# Mutations in a minibinder modelled against an Oenococcus oeni DUF3892 protein

The starting design is a helical minibinder of 87 residues, modelled with its first, third and fourth helices against a DUF3892 domain-containing protein from Oenococcus oeni.

Target sequence: MAKKKAKFKREIVAVKLFVDPKGNKRVVAVKLASPRVTKDYRISYRASAHDMDQEIKSDISYFYINPSNRKKANKVKVVSKKNPKKSYVLTKDSDSEIDNLLKLPHFQ

Starting design: SEEEREAAIARLVVEATARLMRRFARKYGLDEGKVERIIRGLRRAARRTGEGSHELRARFLALLTKKQQKRFLQSVVAAEQRILAAQ

Folding the sequences together gives this model.
């Protein structure tokens, strides 16, 4: 039986940062694009890193368009913490020292 | 305003999630009283700050097998996408 691809793909268009006491920037929530490709996709829904972790484990994929190379879509993963408010999102298999996810627009 | 629009979408998502929770409760014979208390909490959290909503969703998921959790979460995401597409 062929392996199933993720049933849903969700595009991240903005990130909410938490800066820890050491100054590390962590993505703790995201804004998601509308499924429609329109210039009004700013109508969005917020998802926390913890909720994203549960969904990724359920074959729901999250991605963003690399701001530094708009031809590239980067998948993300979640670092799960005992305190779910401290969970955060990273680019999956990032080769760069600075995570390109941090280059998306920020929101409060 | 954008904030008012985002809040309206969040309320629609909470109501869609509640309907799915009820459907799953009936389908899998879950304690409907417990599920209704979870739904009430979710609605309350959405009116204030959303704080505590992770715990309530986790509490509901704990009532399900892993296979049922996957079906539930995929159904929630599908509903969220339909709501966003309708805006």
């Amino acid at each position: 039986m062929a392996k199933k691809k993720a049933k849903f793909k969700r595009e991240i268009v903005a990130v909410k940062l938490f800066v820890d006491p050491k100054g590390n920037k962590r993505v703790v929530a995201v804004k998601l694009a509308s499924p429609r490709v329109t210039k009004d996709y700013r109508i969005s829904y917020r998802a926390s890193a913890h909720d994203m972790d549960q969904e990724i484990k359920s074959d729901i994929s999250y991605f963003y368009i690399n701001p530094s190379n708009r031809k590239k879509a980067n998948k993300v993963k979640v670092v799960s913490k005992k305190n779910p408010k401290k969970s955060y999102v990273l680019t999956k298999d990032s080769d760069s020292e600075i995570d390109n996810l941090l280059k998306l627009p920020h929101f409060q | 305003s954008e904030e008012e629009r985002e809040a309206a979408i969040a309320r629609l998502v909470v109501e869609a999630t509640a309907r799915l929770m009820r459907r799953f409760a009936r389908k899998y014979g879950l304690d409907e009283g417990k599920v209704e208390r979870i739904i009430r909490g979710l609605r309350r959290a959405a009116r204030r700050t959303g704080e505590g909503s992770h715990e309530l969703r986790a509490r509901f998921l704990a009532l399900l097998t892993k296979k049922q959790q996957k079906r539930f979460l995929q159904s929630v995401v599908a509903a969220e996408q339909r709501i966003l597409a309708a805006q």

Binder helix 4 supplies most of the interface, laying Leu73, Val77 and Leu84 along a target surface that runs from Gln54 past Phe8 to Tyr45. Helix 1 rests on the target's Ile43 and Tyr45. Salt bridges join binder Glu6 to target Lys31 and Arg46, Arg57 to target Glu55, Lys70 to target Asp59, and Glu80 to target Arg10.

All structures and outcomes here are computed rather than measured, and real binding may differ. Each trial is made from, and compared with, the best design so far, called the working design. Mutations always refer to the binder.

## Trial 1: E6Q+A58I

With E6Q+A58I, the binder is predicted to be a much looser partner for the target. The variant cannot be placed reliably, so its contacts are unknown. Glutamine lacks the charge that pairs Glu6 with target Lys31 and Arg46, while isoleucine adds bulk where Ala58 only grazes target Gln54. Either could be responsible, and neither is kept.

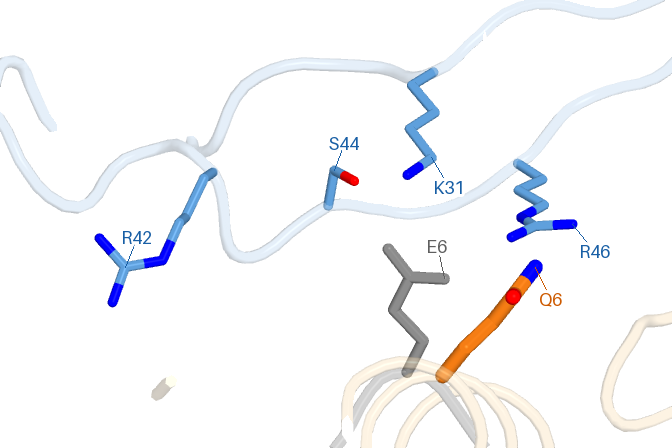
E6Q near target Lys31, Arg42, Ser44 and Arg46, with the variant laid onto the earlier pose (old side chain gray, new orange, target residues blue). These views use one predicted model apiece and draw its polar contacts as dashes; the text counts only contacts that most of the models share.

## Trial 2: E51D+H54L

The E51D+H54L mutant looks like a step backward in the model and is dropped. Loop residue Glu51 has no stable contact, and aspartate only brushes target Arg46. On helix 3, leucine retains the light contacts of His54 with target Ser48, His50 and Asp51 and also skims Lys85. This polar patch may suit leucine poorly, but the contacts do not clearly explain the decline.

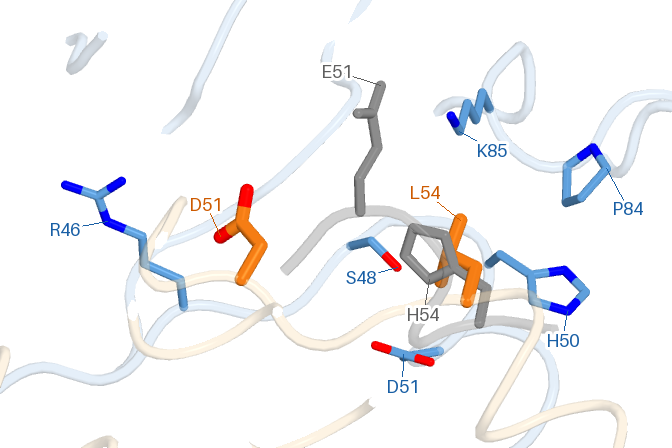
E51D and H54L with target Arg46, Ser48, His50, Asp51, Pro84 and Lys85.

## Trial 3: V13S+A58E

V13S+A58E is predicted to be affinity-neutral. Serine nearly gives up the contact between Val13 and target Tyr45, whereas Glu58 reaches far enough to hydrogen-bond with target His50 and Gln54. Binder Glu80 and Gln81 also gain hydrogen bonds. A loss on helix 1 may offset these gains, though the pair cannot be separated. The working design is unchanged.

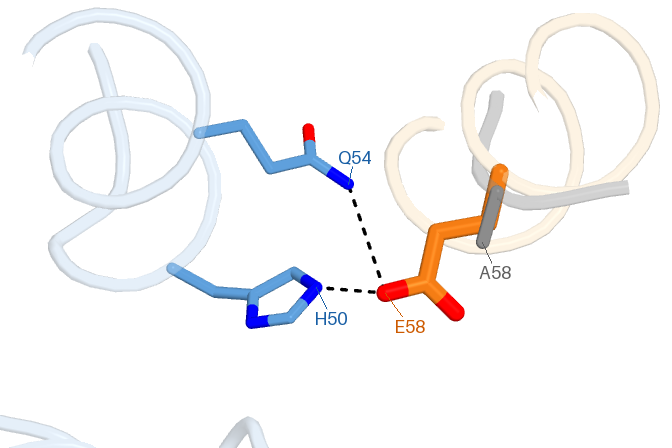
A58E beside target His50 and Gln54.

## Trial 4: H54F+Q87H

In the modelled complex, H54F+Q87H reduces affinity and is not kept. Phenylalanine sits more firmly against target His50 and Asp51 than His54 does, but the terminal histidine lacks the contact of Gln87 with target Ile43. The salt bridge from binder Glu6 to target Lys31 also disappears, as does the packing of Arg57 against target Asp51. Closer contact at one site may thus come at a cost to others.

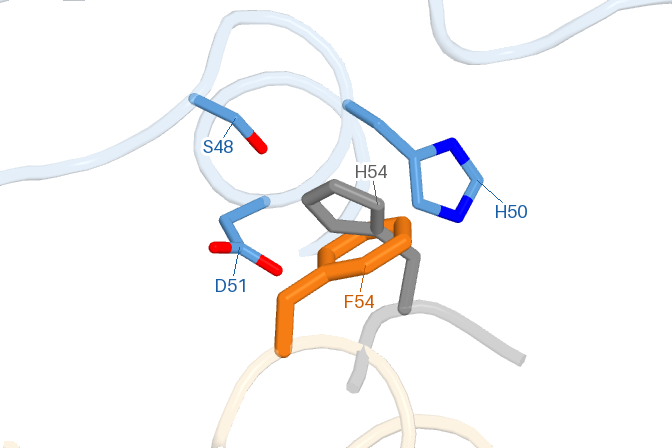
H54F beside target Ser48, His50 and Asp51.

## Trial 5: R40A+Q74H

The expected effect of R40A+Q74H is stronger binding, and the variant becomes the working design. Position 40, on helix 2, makes no lasting target contact with either side chain. Like the glutamine it replaces, His74 lies against target Phe8 and Ile60 and hydrogen-bonds to the backbone of Ser58. A flat ring might fit that surface better, but the unchanged contacts leave the gain unexplained, and neither mutation can be credited alone.

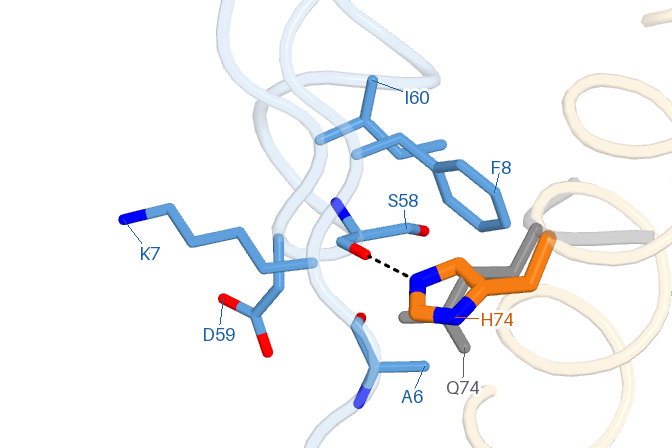
Q74H among target Ala6, Lys7, Phe8, Ser58, Asp59 and Ile60.

## Trial 6: L73Q+L84T

Introducing L73Q+L84T is predicted to loosen the complex greatly. Gln73 trades leucine's packing against target Gln54 and Glu55 for a hydrogen bond to Ser58. The smaller Thr84 leaves target Ser34 and Tyr45 and meets Pro35 instead. Binder Arg57 also loses its hold on target Asp51. Polar replacements probably seat helix 4 less well, and both leucines stay.

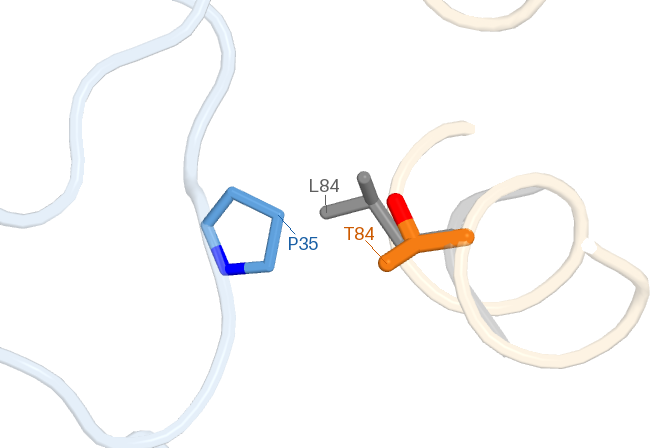
L84T beside target Pro35, with the old binder laid onto the new pose.

## Trial 7: E6W+K70R

The E6W+K70R mutant is computed to be a setback and is discarded. Tryptophan lies against target Arg46 but forfeits the salt bridges of Glu6 to Lys31 and Arg46 and its hydrogen bond to Ser44. Arg70 preserves the salt bridge to target Asp59, with less packing there. The lost acid seems the likelier cause, although it is not tested alone.

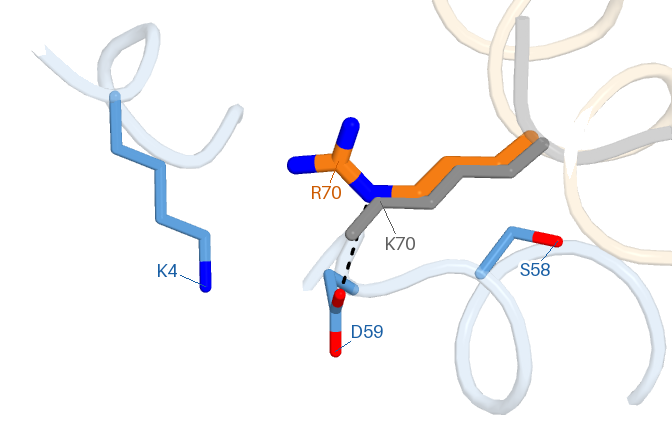
K70R near target Lys4, Ser58 and Asp59.

## Trial 8: E6T+R57M

E6T+R57M is predicted to be strongly affinity-reducing, and the model finds no dependable placement for it. In the working design, Arg57 forms salt bridges with target Asp51 and Glu55 and hydrogen-bonds to Gln54 and the Asp51 backbone. Methionine offers length without charge, and threonine cannot replace the salt bridges of Glu6. Removing charge pairs from separate helices plausibly unseats the binder. Neither mutation is retained.

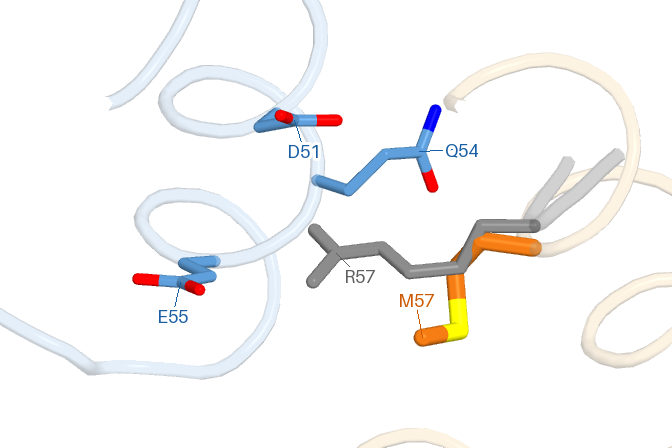
R57M with target Asp51, Gln54 and Glu55.

## Trial 9: L84E

L84E alone sharply lowers the predicted affinity and is rejected. Glutamate still touches target Ser34 and Tyr45 and adds Pro35, while binder Val77 loses contact with target Glu55. The site remains occupied, so the likely problem is chemical: a carboxylate is partly shielded from water, beside aromatic and proline rings, with no salt bridge to compensate.

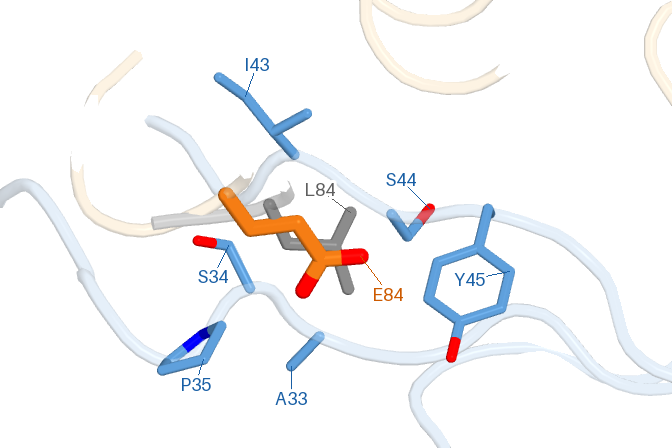
L84E among target Ala33, Ser34, Pro35, Ile43, Ser44 and Tyr45.

## Trial 10: A58N+A85L

Binding is expected to weaken with A58N+A85L, so both alanines remain. Asn58 only skims target His50, Asp51 and Gln54, without the hydrogen bonds that glutamate makes in trial 3. Leu85 makes glancing contact with the target loop from Ser34 to Arg36. Meanwhile, binder Leu61 parts from target Gln54, and Val77 from target Glu55. The larger side chains appear to disturb existing packing while adding little.

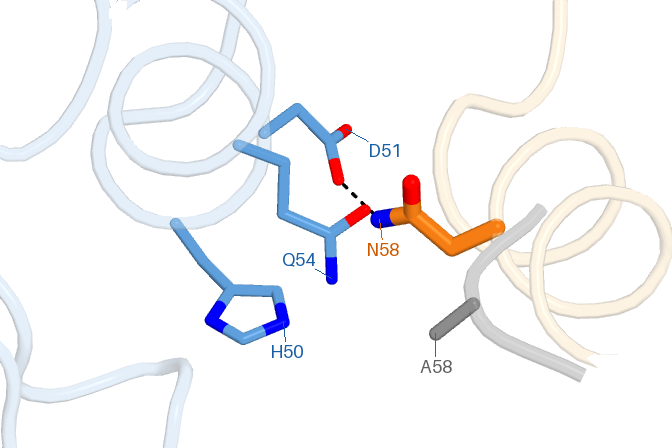
A58N beside target His50, Asp51 and Gln54.

## Trial 11: L84K

With L84K, the target is predicted to hold the binder far more loosely. Lysine touches target Pro35 and Tyr45, loses Ser34, and brings its positive charge close to Arg10. Binder Val77 again separates from target Glu55. Repulsion may contribute, but because glutamate also fares badly, the simpler inference is that this site needs a nonpolar side chain. Leu84 stays.

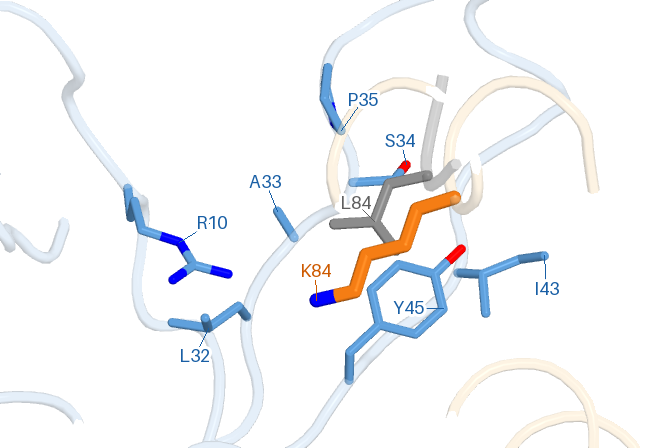
L84K among target Arg10, Leu32, Ala33, Ser34, Pro35, Ile43 and Tyr45.

## Trial 12: A78W

In the prediction, A78W makes little difference. Alanine on helix 4 already touches target Phe8, and tryptophan meets the same residue without finding another partner. The position seems to have room for a large ring but little use for it. The working design keeps alanine.

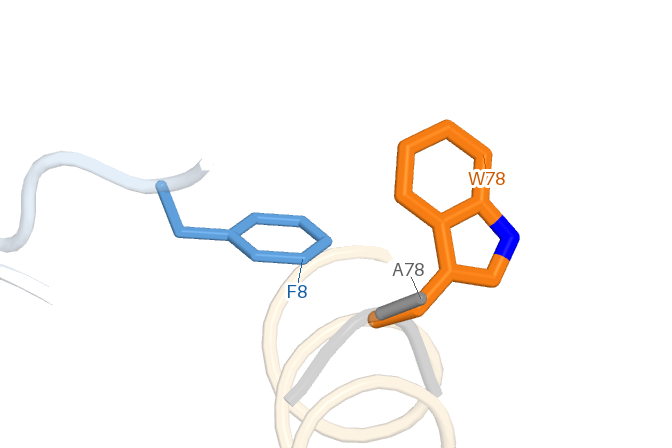
A78W beside target Phe8.

## Trial 13: E80Q

E80Q is computed to be affinity-enhancing and joins the working design. Glu80 forms a salt bridge with target Arg10 but also lies close to the negative charge of target Glu55. Glutamine, nearly identical in shape, hydrogen-bonds to Arg10 and still rests against target Tyr45. Relief from repulsion probably outweighs the lost salt bridge, which suggests that a charge should be judged against all its neighbors.

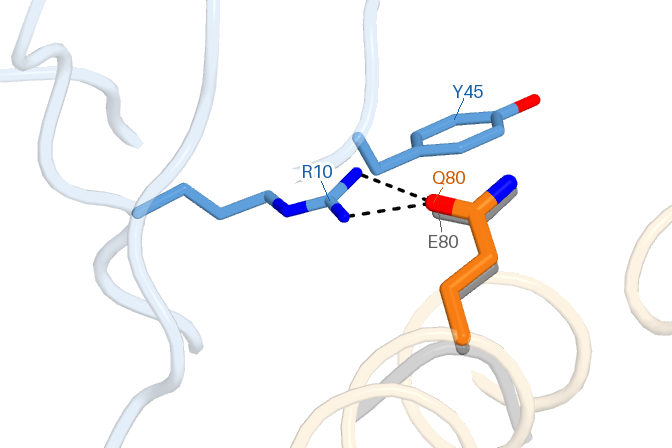
E80Q with target Arg10 and Tyr45.

## Trial 14: L73I+Q87R

For the modelled complex, L73I+Q87R is a weakening change and is not carried forward. Isoleucine keeps contact with target Glu55 but shifts from Gln54 to Ser58. Arg87 touches target Ile43 as glutamine does. New contacts from binder Ile9 to target Tyr45 and from Thr49 to target Arg46 do not make up the difference. Both replacements of Leu73 lose target Gln54, hinting that leucine's shape matters, although neither is tested alone.

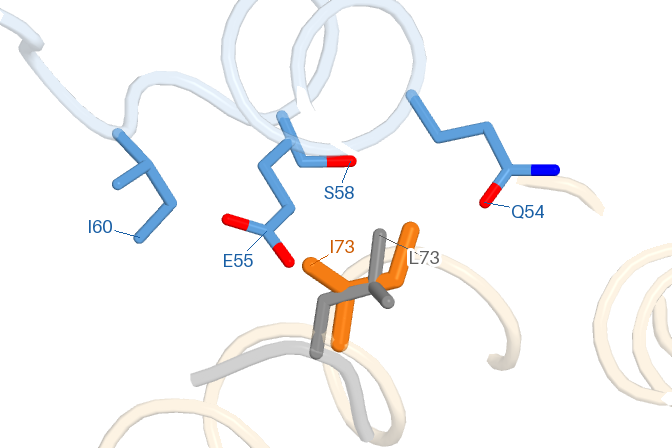
L73I near target Gln54, Glu55, Ser58 and Ile60.

## Trial 15: R5E+Q81I

R5E+Q81I is expected to leave binding about as strong as before. On helix 1, Glu5 turns an unfavorable approach to target Arg42 into a salt bridge. On helix 4, Ile81 keeps glutamine's contact with target Phe8 but loses Pro35. The effects may cancel, or both may be small. Neither mutation is adopted.

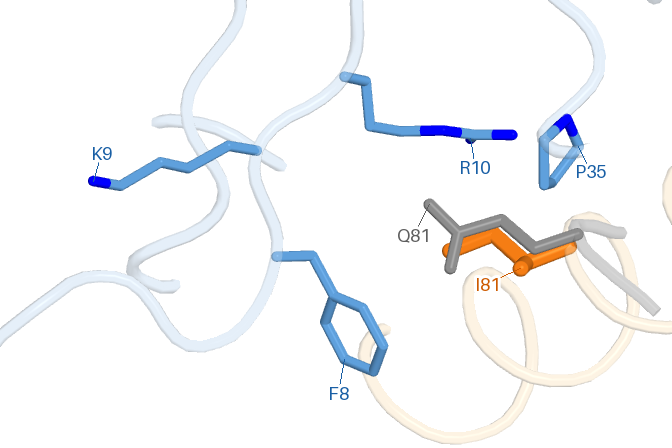
Q81I near target Phe8, Lys9, Arg10 and Pro35.

## Trial 16: S53T+A58D

With S53T+A58D, the binder is predicted to be a tighter partner, and this variant becomes the working design. Thr53 gives up the faint contact of serine with target Asp51. Asp58 reaches beyond alanine to lie against target His50 and hydrogen-bond with both His50 and Gln54. Binder Ala85 gains contact with target Pro35, while Arg57 loses packing against target Glu55. Both acids tried at position 58 form these hydrogen bonds, which suggests a good match for a carboxylate, but the share due to S53T is unknown.

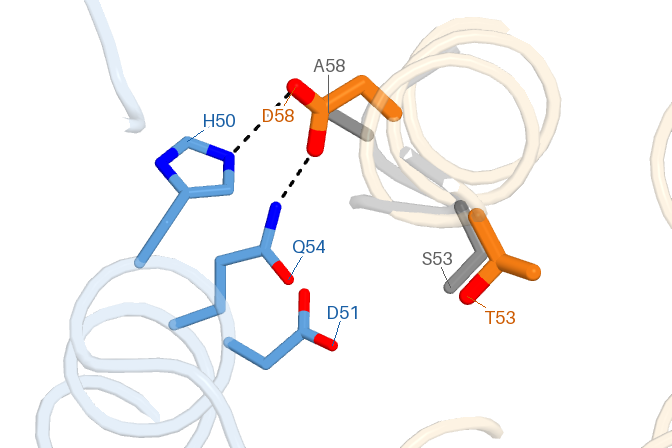
S53T and A58D with target His50, Asp51 and Gln54.

## Trial 17: V13W

The V13W mutant looks less favorable in the model and is set aside. Tryptophan contacts target Tyr45 just as valine does, but the backbone hydrogen bond between binder Leu84 and target Ser34 is lost. Since Leu84 also leans on that tyrosine, the larger ring may crowd their shared site. Serine in trial 3, though paired with another mutation, suggests that less bulk is easier to accommodate.

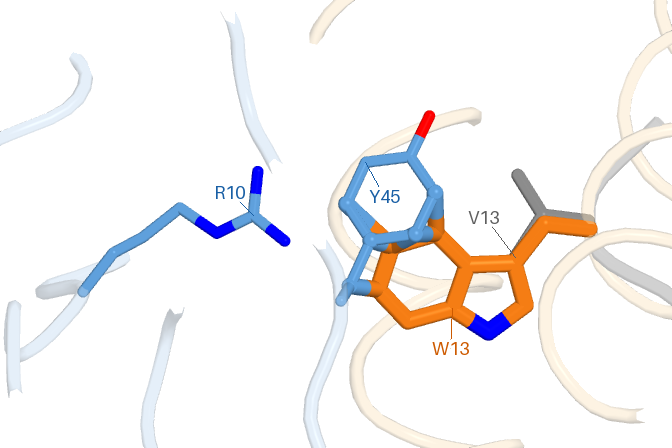
V13W with target Arg10 and Tyr45.

## Trial 18: K70F+V77E

K70F+V77E is predicted to reduce affinity severely, and the binder adopts a different pose. Phe70 touches target Asp59 but cannot form lysine's salt bridge. Val77 normally nestles among target Phe8, Arg10, Glu55 and Ile60, whereas glutamate pairs with Arg10, keeps Phe8 and Ile60, and loses Glu55. A charge in this partly hydrophobic site may force the rearrangement, though the lost lysine could also contribute. Neither mutation is kept.

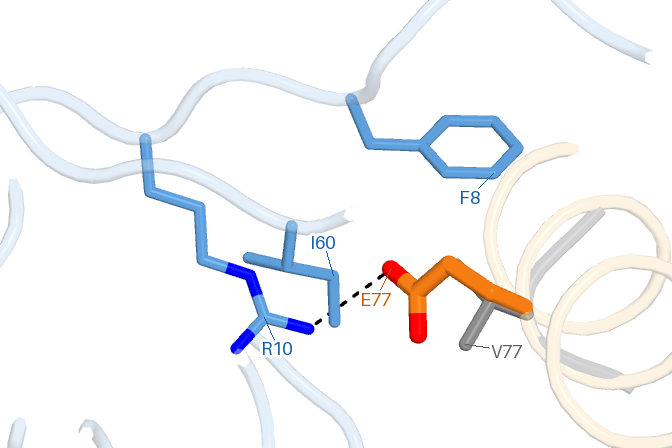
V77E with target Phe8, Arg10 and Ile60, with the old binder laid onto the new pose.

## The final design

The best design is that of trial 16, carrying R40A+S53T+A58D+Q74H+E80Q. It is predicted to bind far better than the starting design, and its interface is modelled with confidence.

Final design: SEEEREAAIARLVVEATARLMRRFARKYGLDEGKVERIIAGLRRAARRTGEGTHELRDRFLALLTKKQQKRFLHSVVAAQQRILAAQ

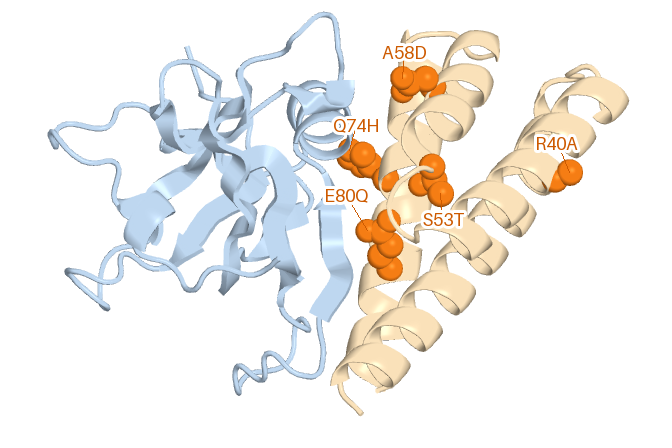
The whole final complex, with the target pale blue, the binder pale orange, and side chains that differ from the start as orange spheres.

## What this target wants from a binder

The predictions favor keeping nonpolar side chains along binder helix 4: Leu73 against target Gln54, Val77 beside target Phe8 and Ile60, and Leu84 against target Ser34 and Tyr45. The evidence is clearest at position 84, where either charge alone is very costly. At position 80, they favor a neutral amide that hydrogen-bonds to target Arg10 without repelling Glu55.

Around this core, the favored designs use complementary charges and hydrogen bonds. Binder Glu6 faces target Lys31 and Arg46, Arg57 faces target Asp51 and Glu55, and Lys70 faces target Asp59. Asp58 engages target His50 and Gln54, and His74 covers target Phe8 and Ile60. Support for these choices comes from paired mutations and is less certain.

The predictions argue against charges at the nonpolar positions, removal of the flanking salt bridges, and hydrophobic replacements for binder His54. Bulk for its own sake is not favored either, since tryptophan adds nothing at position 78 and is a liability at position 13.